# Mutations in an antibody Fv directed at ribosomal protein uL23

The target was the bacterial large ribosomal subunit protein uL23: MELTHVIKRPLITEKGADLKEKNSVYVFAVDVNANKIEIKRAVEKLFSVTVERVNTVIVAGKQRRLGLRKGLKPDWKKAYVTLKKGTKIQQLEV

The starting Fv, numbered sequentially along each chain, was: VH: QVQLVQSGAEVKKPGSSVKVSCKASGGYFFYNNHHWVRQAPGQGLEWIGRIFPFFERINYNQKFKGRATITADKSTSTAYMELSSLRSEDTAVYYCARLQFKPNKTEFYWGQGTLVTVSS VL: QIQLTQSPSSLSASVGDRVTITCSASSSVSYIYWYQQKPGKAPKAWIYYHSYSNSGVPSRFSGSGSGTDYTLTISSLQPEDFATYYCQQNYSGYVTFGGGTKVEIK

Co-folded model of the target and the binder:
Amino acid sequence: MELTHVIKRPLITEKGADLKEKNSVYVFAVDVNANKIEIKRAVEKLFSVTVERVNTVIVAGKQRRLGLRKGLKPDWKKAYVTLKKGTKIQQLEV
Amino acid sequence: QVQLVQSGAEVKKPGSSVKVSCKASGGYFFYNNHHWVRQAPGQGLEWIGRIFPFFERINYNQKFKGRATITADKSTSTAYMELSSLRSEDTAVYYCARLQFKPNKTEFYWGQGTLVTVSS
Amino acid sequence: QIQLTQSPSSLSASVGDRVTITCSASSSVSYIYWYQQKPGKAPKAWIYYHSYSNSGVPSRFSGSGSGTDYTLTISSLQPEDFATYYCQQNYSGYVTFGGGTKVEIK
């Protein structure tokens, strides 16, 4: 899978102005078909960091029952990316 | 390697607007910061603002808030800077610059510059 | 907003002289970058993280400093070092440049 198709958007950034290093977990919406190896590789290449661990969750699409509409939002994948201790994704720090 | 190619020189009348483009090739356009800097003749470098498309974040130098508009088009890997209500002191070379983050290095890569001349 | 004040604004020196350019920040910064610009050209990255030389930068250039006070030193000035040098910082998506130091060779 192309790297630019793996990481879709940031969900949570746990950084403030504090520069002290701790184990940082970054949360992204990712392609539902991306596996942990692809996600790790994408984050490392796109942001020039070392990833220690990736955990993923499939988030089920919600069902709507009002009116005449019938449909489900698509399932999507959330990735929890844990960096090597003491590292940050500098592109995402505000 | 990352290359930044800007639109050509422009001559504008006071009160008008100019929109400068910066097409990036190489690198990951959507996942990086795109900056605009200008330099008037004989003067220093002046930062205008930046856009980070992935994070949907735009920051402006306070001096240009209300006159500058920075946008990005992911599909063409092109950043834009529009400056409105032009005055003669807006005559400058306008640079796009990409802030490159690496584990041990952060630096700007610069476009070739776009001369904008504002004359009556 | 952090302000950067460079000193001197210009200087003239002889080949072989030691030249020192200063950059003072209005508040503590993590990193200072230096750029060399020749007339009619875009700036070139010169020193990053206040002390590391970019590829192709002669060894006579060195950067140092911490906190609010930073320097760029040319140990033995050469004719090709004629240029304007800028310091720069970035913080949380905001960028500031120093006013520049023009170096003239005599």
């Amino acid at each position: 899978m192309e790297l630019t198709h793996v990481i879709k958007r940031p969900l949570i950034t746990e950084k403030g102005a504090d520069l002290k290093e701790k184990n940082s977990v970054y949360v992204f919406a990712v392609d539902v078909n991306a596996n942990k190896i692809e996600i790790k590789r994408a984050v490392e290449k796109l942001f020039s960091v070392t990833v220690e661990r990736v955990n993923t969750v499939i988030v089920a699409g919600k069902q709507r029952r009002l009116g005449l509409r019938k449909g489900l939002k698509p399932d999507w994948k959330k990735a929890y990316v844990t960096l090597k201790k003491g590292t940050k994704i500098q592109q995402l720090e505000v | 390697q990352v290359q930044l190619v800007q639109s050509g020189a422009e001559v504008k009348k006071p009160g008008s607007s100019v929109k400068v483009s910066c097409k990036a090739s190489g690198g990951y356009f959507f996942y990086n910061n795109h900056h605009w800097v200008r330099q008037a003749p004989g003067q220093g470098l002046e930062w205008i603002g930046r856009i980070f498309p992935f994070f949907e974040r735009i920051n402006y130098n306070q001096k240009f808030k209300g006159r500058a508009t920075i946008t990005a088009d992911k599909s063409t890997s092109t950043a834009y800077m529009e400056l409105s209500s032009l005055r003669s002191e807006d005559t400058a070379v306008y640079y796009c610059a990409r802030l490159q983050f690496k584990p041990n290095k952060t630096e700007f890569y610069w476009g070739q510059g776009t001369l904008v001349t504002v004359s009556s | 907003q952090i302000q950067l004040t460079q000193s001197p604004s210009s200087l003239s020196a002889s080949v072989g002289d030691r030249v020192t350019i200063t950059c003072s920040a209005s508040s503590s910064v993590s990193y200072i970058y230096w750029y060399q610009q020749k007339p009619g050209k875009a700036p070139k990255a010169w020193i990053y993280y206040h002390s590391y030389s970019n590829s192709g930068v002669p060894s006579r250039f060195s950067g140092s400093g911490s906190g609010t006070d930073y320097t760029l030193t040319i140990s033995s000035l050469q004719p090709e070092d004629f240029a304007t040098y800028y310091c720069q910082q970035n913080y949380s998506g905001y960028v500031t440049f120093g006013g520049g130091t023009k170096v003239e060779i005599k």

All structures and effects on binding described here were computed, and are best read as plausible estimates rather than measurements.

## Asparagine in place of VH Tyr31

The first candidate carried asparagine in place of VH Tyr31, which hydrogen-bonded to the backbone of target Thr4 and Ile7 and lay against Thr4, Leu46 and Phe47. The mutation was predicted to diminish binding, so the starting design remained the current lead. Asparagine reached only target Leu46, bonding to its backbone, while the Fv shifted and VH Tyr28 lost its contacts. The shorter side chain probably could not span the site as tyrosine had.

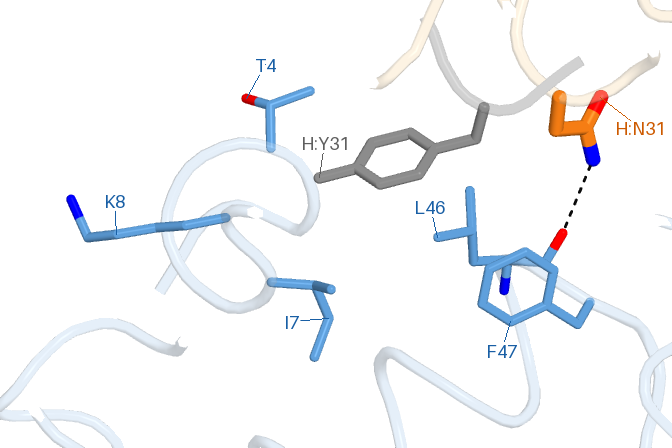
Asparagine (orange) in place of VH Tyr31 (gray), with target Thr4, Ile7, Leu46 and Phe47 (blue). Dashes in these pictures mark polar contacts in a single prediction; only those that persist from model to model count as bonds in the text.

## Glycine in place of VH Tyr28, serine in place of VH Tyr31

Glycine replaced VH Tyr28, which rested on target Thr4, Lys45 and Leu46, and serine replaced VH Tyr31 beside it. Predicted binding diminished, and the pair was dropped. Glycine made no lasting contact, and serine, like asparagine, held only target Leu46. The Fv moved, drawing VH Phe54 off target Arg9 and Pro10, which suggested that one or both tyrosines helped to position it.

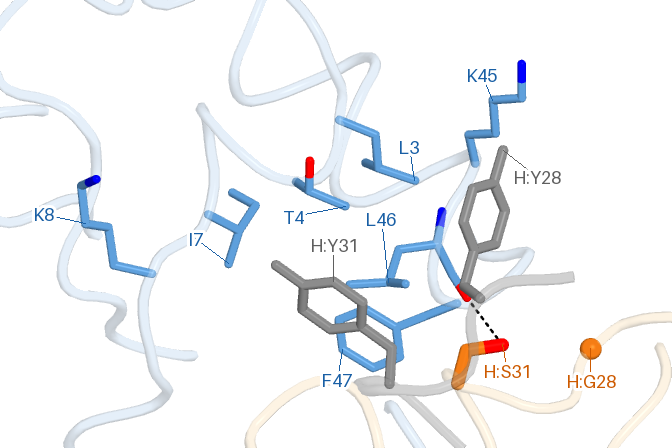
Glycine and serine in place of VH Tyr28 and Tyr31, with target Thr4, Ile7, Lys45 and Leu46.

## Leucine in place of VH Tyr28, methionine in place of VL Ser92

This candidate put leucine in place of VH Tyr28, over target Thr4, Lys45 and Leu46, and methionine in place of VL Ser92, which grazed target Val94. Binding was predicted to stay about the same, and the current lead was retained. Leucine only brushed target Thr4 and Leu46, as methionine did Glu93, but VH Phe52 and Phe55 both gained contact with target Phe47. These gains may have offset the lost ring.

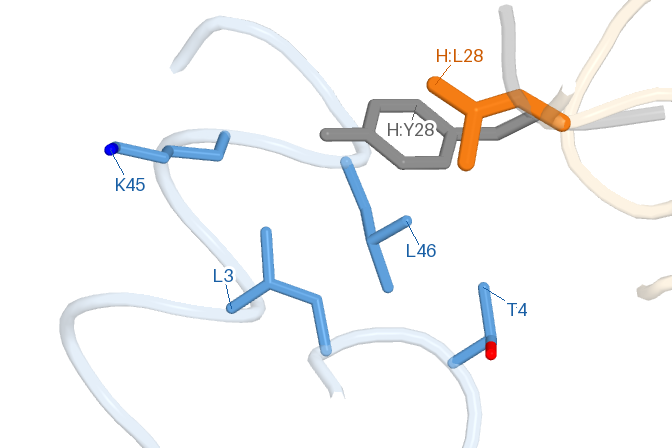
Leucine in place of VH Tyr28, with target Leu3, Thr4, Lys45 and Leu46.

## Threonine in place of VH Tyr31, glutamate in place of VH Phe101

Threonine took the place of VH Tyr31, the partner of target Thr4 and Ile7, and glutamate that of VH Phe101, which lay along target Gln90 and Gln91. Together they were predicted to diminish binding greatly and were discarded. No reliable bound arrangement emerged. Removing aromatic rings from separate patches was a plausible cause, though their shares could not be separated.

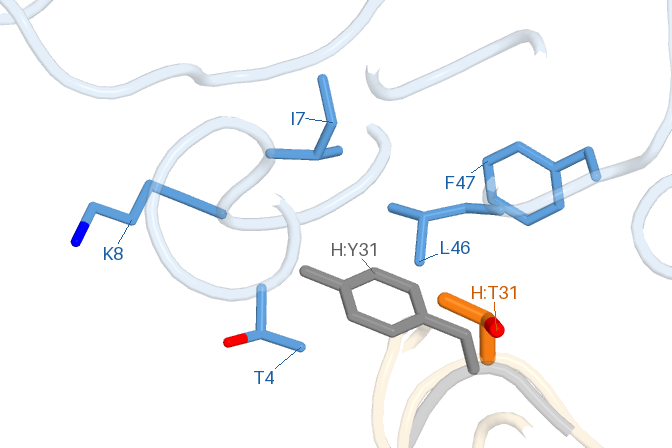
Threonine in place of VH Tyr31, with target Thr4, Ile7, Leu46 and Phe47.

## Lysine in place of VH Tyr28, proline in place of VH Phe54

Lysine in place of VH Tyr28, next to target Lys45, was combined with proline in place of VH Phe54, whose ring sat among target Ile7, Arg9, Pro10, Phe28 and Phe47. Modelled binding diminished sharply, leaving the current lead unchanged. The Fv could not be placed with confidence. Proline may have left that largely hydrophobic patch uncovered or bent CDR-H2, and lysine may have repelled target Lys45.

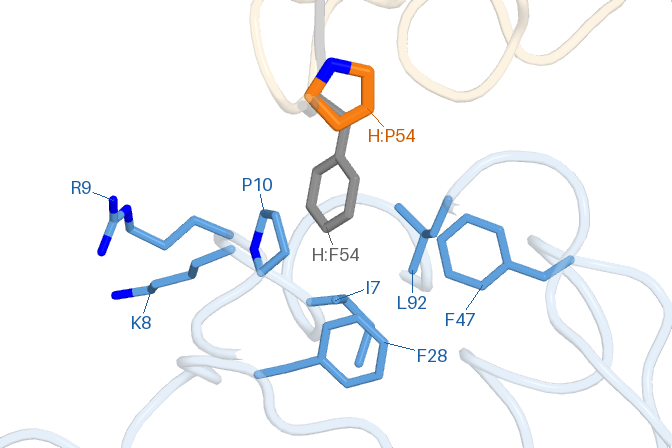
Proline in place of VH Phe54, laid onto the earlier pose, with target Ile7, Pro10, Phe28 and Phe47.

## Serine in place of VL Gly93

Serine was introduced in place of VL Gly93, a CDR-L3 residue with no stable target contact. This mutation was predicted to diminish binding severely and was not kept. The resulting pose was uncertain, and contacts did not explain the loss. The loop may need the flexibility or small size of glycine.

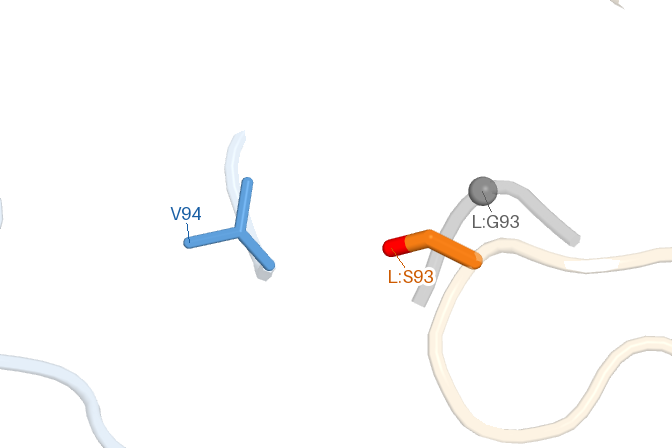
Serine in place of VL Gly93, laid onto the earlier pose, with target Val94.

## Isoleucine in place of VH Tyr28, valine in place of VH Tyr31

Isoleucine and valine replaced VH Tyr28 and Tyr31 respectively, both of which touched target Thr4 and Leu46. The prediction was for much diminished binding, and neither was adopted. No dependable complex was obtained. These branched side chains are hydrophobic, but they lack tyrosine's reach and hydroxyl, so hydrophobicity alone seemed insufficient for this pair of positions.

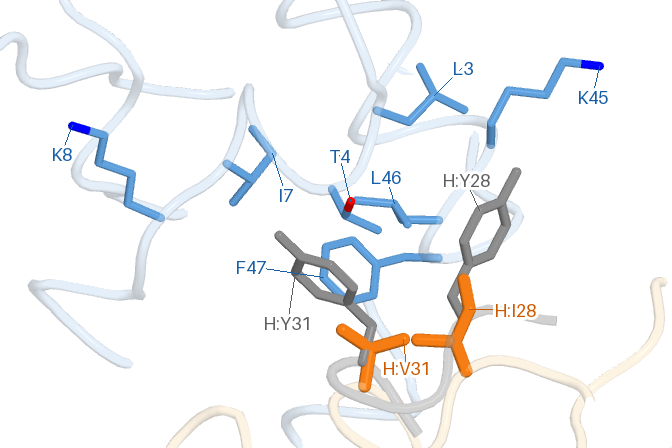
Isoleucine and valine in place of VH Tyr28 and Tyr31, with target Thr4, Ile7, Lys45 and Leu46.

## Glutamine in place of VH Tyr28

Here the only mutation was glutamine in place of VH Tyr28, the ring covering target Thr4, Lys45 and Leu46. It was predicted to diminish binding greatly and was set aside, with no trustworthy pose to inspect. Since the leucine candidate had been tolerated, a polar amide may suit this site poorly. Lost packing was unlikely to be the whole reason, because the glycine candidate had suffered less.

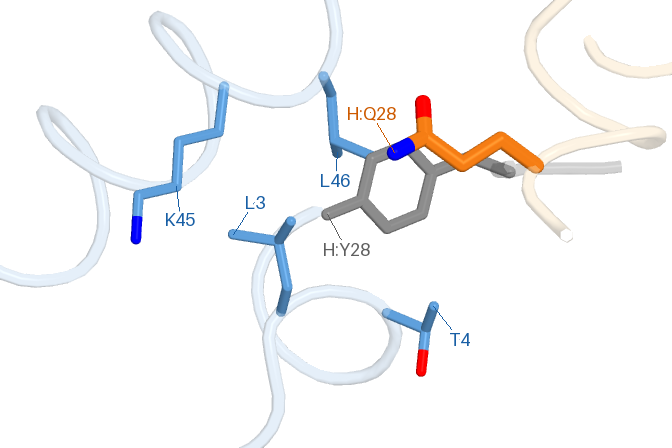
Glutamine in place of VH Tyr28, with target Leu3, Thr4, Lys45 and Leu46.

## Tryptophan in place of VH Tyr31, aspartate in place of VH Phe54

The next candidate had tryptophan in place of VH Tyr31 and aspartate in place of VH Phe54, two residues that met target Ile7 and Phe47. Expected binding diminished steeply, and the current lead stood. The binding geometry was unresolved. Burying a carboxylate among hydrophobic residues would probably be costly, and tryptophan may not have reproduced tyrosine's hydrogen bonds.

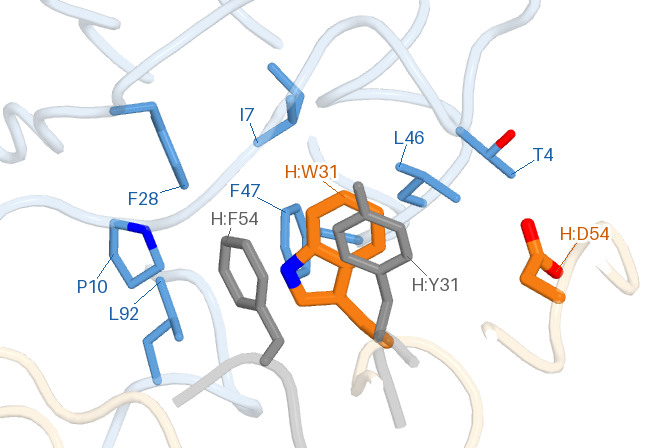
Tryptophan and aspartate in place of VH Tyr31 and Phe54, with target Thr4, Ile7, Phe28 and Phe47.

## Lysine in place of VL Tyr31

In the light chain, lysine was put in place of VL Tyr31, a CDR-L1 residue with no persistent target contact. The mutation was predicted to boost binding, and this candidate became the current lead. Lysine only skimmed target Gln90. Elsewhere, VH Asn33 gained contact with target Val94, and VH His35 and Arg50 formed hydrogen bonds to the backbone of target Val94 and Gln91 respectively, while VH Tyr28 left target Lys45. The benefit therefore seemed indirect, perhaps arising from closer seating of the target's C-terminal segment.

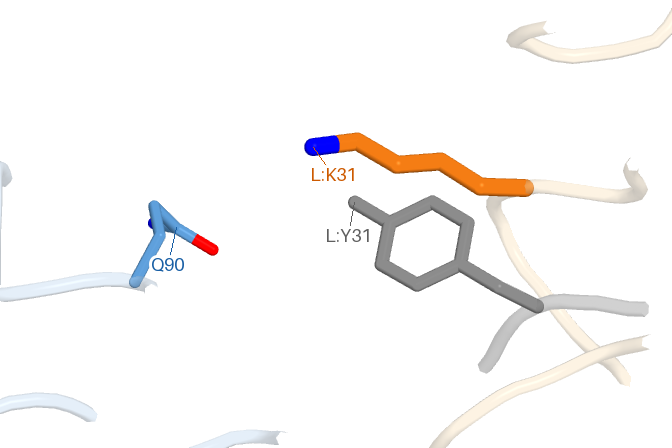
Lysine in place of VL Tyr31, with target Gln90.

## Leucine in place of VH Pro103

Leucine replaced VH Pro103 of CDR-H3, which had no regular target contact in the current lead. Predicted binding was essentially unaltered, so proline stayed. Leucine did not engage the target either, which probably explained the indifference. VH Asn33 and His35 lost their contacts with target Val94 at no evident cost.

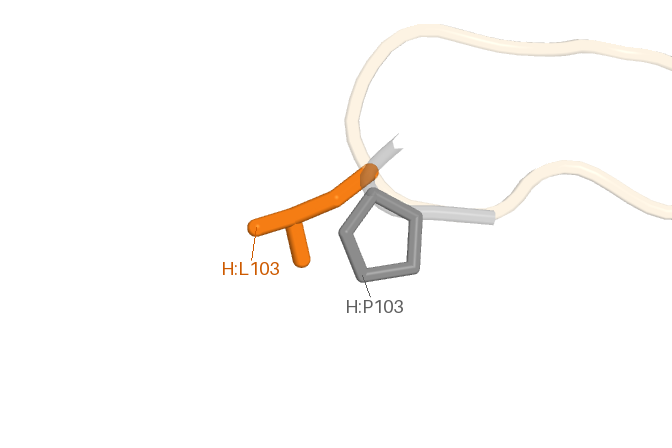
Leucine in place of VH Pro103, with no target residue near enough to draw.

## Leucine in place of VH Arg50, threonine in place of VH Phe54

Leucine stood in place of VH Arg50, which hydrogen-bonded to the backbone of target Gln91, Leu92 and Val94, and threonine in place of VH Phe54, on the patch around target Pro10 and Phe28. The pair was predicted to diminish binding drastically and was rejected. No convincing pose was found. Leucine's side chain cannot donate hydrogen bonds and threonine covers less surface than phenylalanine, so either could have been responsible.

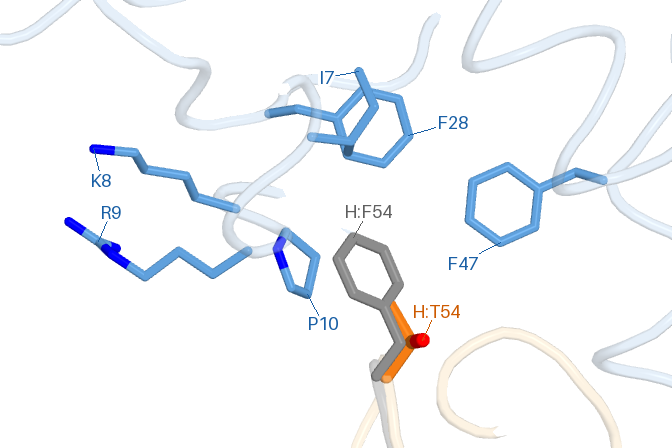
Threonine in place of VH Phe54, laid onto the earlier pose, with target Ile7, Pro10, Phe28 and Phe47.

## Arginine in place of VH Asn32, alanine in place of VH Phe55

This candidate carried arginine in place of VH Asn32, which lightly touched target Gln91, and alanine in place of VH Phe55, which contacted target Pro10, Phe28, Phe47, Ile89 and Leu92. A boost in binding was predicted, and both mutations joined VL Lys31 in the current lead.

Arginine hydrogen-bonded to the backbone of target Leu46, whereas alanine scarcely reached target Pro10 and Leu92. VH Phe54 extended onto target Lys8 and Leu92, and VH Tyr31 settled against target Ile7, although the heavy-chain contacts gained with VL Lys31 disappeared. Removing one ring may have let its neighbour sit more fully, or arginine may have supplied an anchor. Neither mutation was tested alone.

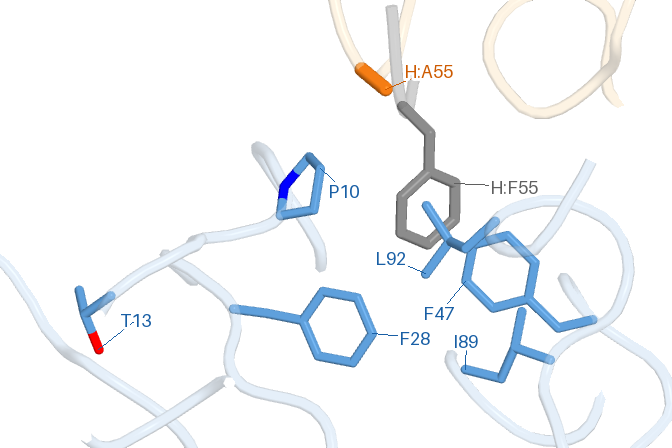
Alanine in place of VH Phe55, with target Pro10, Phe28, Phe47, Ile89 and Leu92.

## Glutamate in place of VH Phe30, asparagine in place of VH Lys102

Glutamate replaced VH Phe30 and asparagine replaced VH Lys102, residues in marginal contact with target Lys8 and Ser48 respectively. Computed binding diminished greatly, and neither was carried forward. Glutamate found no steady partner, while the new asparagine bonded to the backbone of target Phe47 and Ser48, and VH Asn104 to that of Ser48. However, VH Tyr28, Tyr31 and Phe101 lost packing against target Thr4, Ile7 and Gln90 respectively. The added hydrogen bonds apparently did not repay the disturbed aromatic contacts.

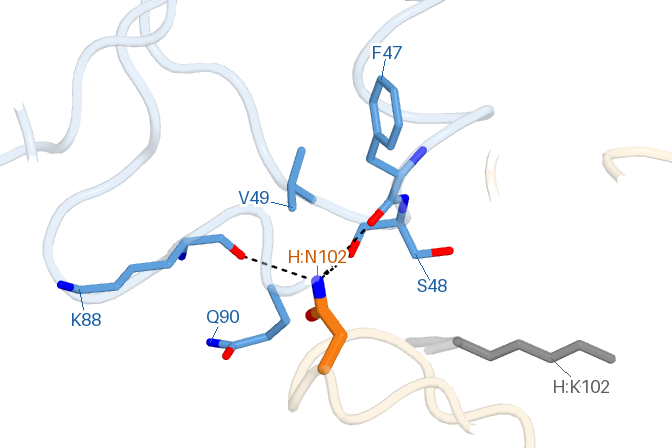
Asparagine in place of VH Lys102, with the earlier binder laid onto the new pose, beside target Phe47, Ser48 and Gln90.

## Glycine in place of VH Arg32, alanine in place of VH Phe54

Glycine in place of VH Arg32, which bonded to target Leu46, accompanied alanine in place of VH Phe54, by then touching target Ile7 through Pro10, Phe28, Phe47 and Leu92. The two were predicted to diminish binding heavily, and the current lead was kept. The complex could not be modelled reliably. The truncations presumably removed both a polar anchor and central packing, with unknown individual costs.

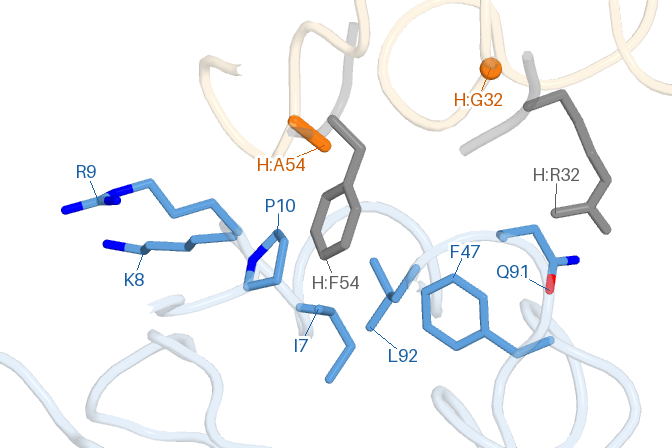
Glycine and alanine in place of VH Arg32 and Phe54, with target Ile7, Pro10, Phe47, Gln91 and Leu92.

## Leucine in place of VH Pro103, alongside VH Arg32 and Ala55

Leucine was again tried in place of VH Pro103, which in this lead rested against target Ser48. No appreciable change in binding was predicted, and proline was retained. Leucine made no lasting contact, suggesting that the contact with Ser48 contributed little.

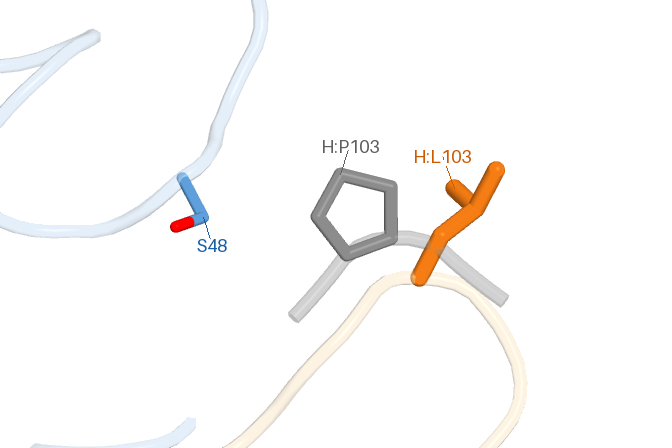
Leucine in place of VH Pro103, with target Ser48.

## The Fv with VL Lys31, VH Arg32 and VH Ala55

The best design overall had lysine in place of VL Tyr31, arginine in place of VH Asn32 and alanine in place of VH Phe55. Together these were predicted to boost binding greatly over the start, with a confidently modelled interface.

Its sequence was: VH: QVQLVQSGAEVKKPGSSVKVSCKASGGYFFYRNHHWVRQAPGQGLEWIGRIFPFAERINYNQKFKGRATITADKSTSTAYMELSSLRSEDTAVYYCARLQFKPNKTEFYWGQGTLVTVSS VL: QIQLTQSPSSLSASVGDRVTITCSASSSVSKIYWYQQKPGKAPKAWIYYHSYSNSGVPSRFSGSGSGTDYTLTISSLQPEDFATYYCQQNYSGYVTFGGGTKVEIK

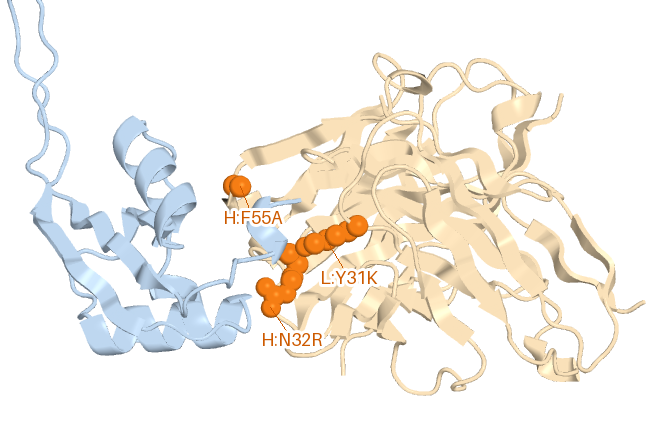
The final complex, with the target pale blue, the Fv pale orange and the side chains that differ from the start as orange spheres.

The predictions favored aromatic side chains on the target's hydrophobic surface. VH Phe54 covered the patch around target Pro10, Phe28 and Phe47, and every candidate lacking it fared far worse, although each carried a second mutation. Tyrosine suited VH position 31, combining packing with hydrogen bonds to the backbone of target Thr4 and Ile7. VH position 28 favored tyrosine, or possibly leucine, while VH Phe52 and Phe101 covered the target's C-terminal segment.

Around these rings, the preferred design bonded to the target backbone, with VH Arg32 reaching Leu46, VH Asn33 reaching Gln91, VH Arg57 reaching Leu92 and VH Arg50 reaching Val94. The predictions also favored lysine at VL position 31 and, in company with VH Arg32, alanine at VH position 55, while VH position 103 accepted proline or leucine. They argued against small or polar replacements for VH Tyr31 and Phe54, glutamine in place of VH Tyr28, serine in place of VL Gly93, and new hydrogen bonds that came at the expense of packing by VH Tyr28, Tyr31 and Phe101.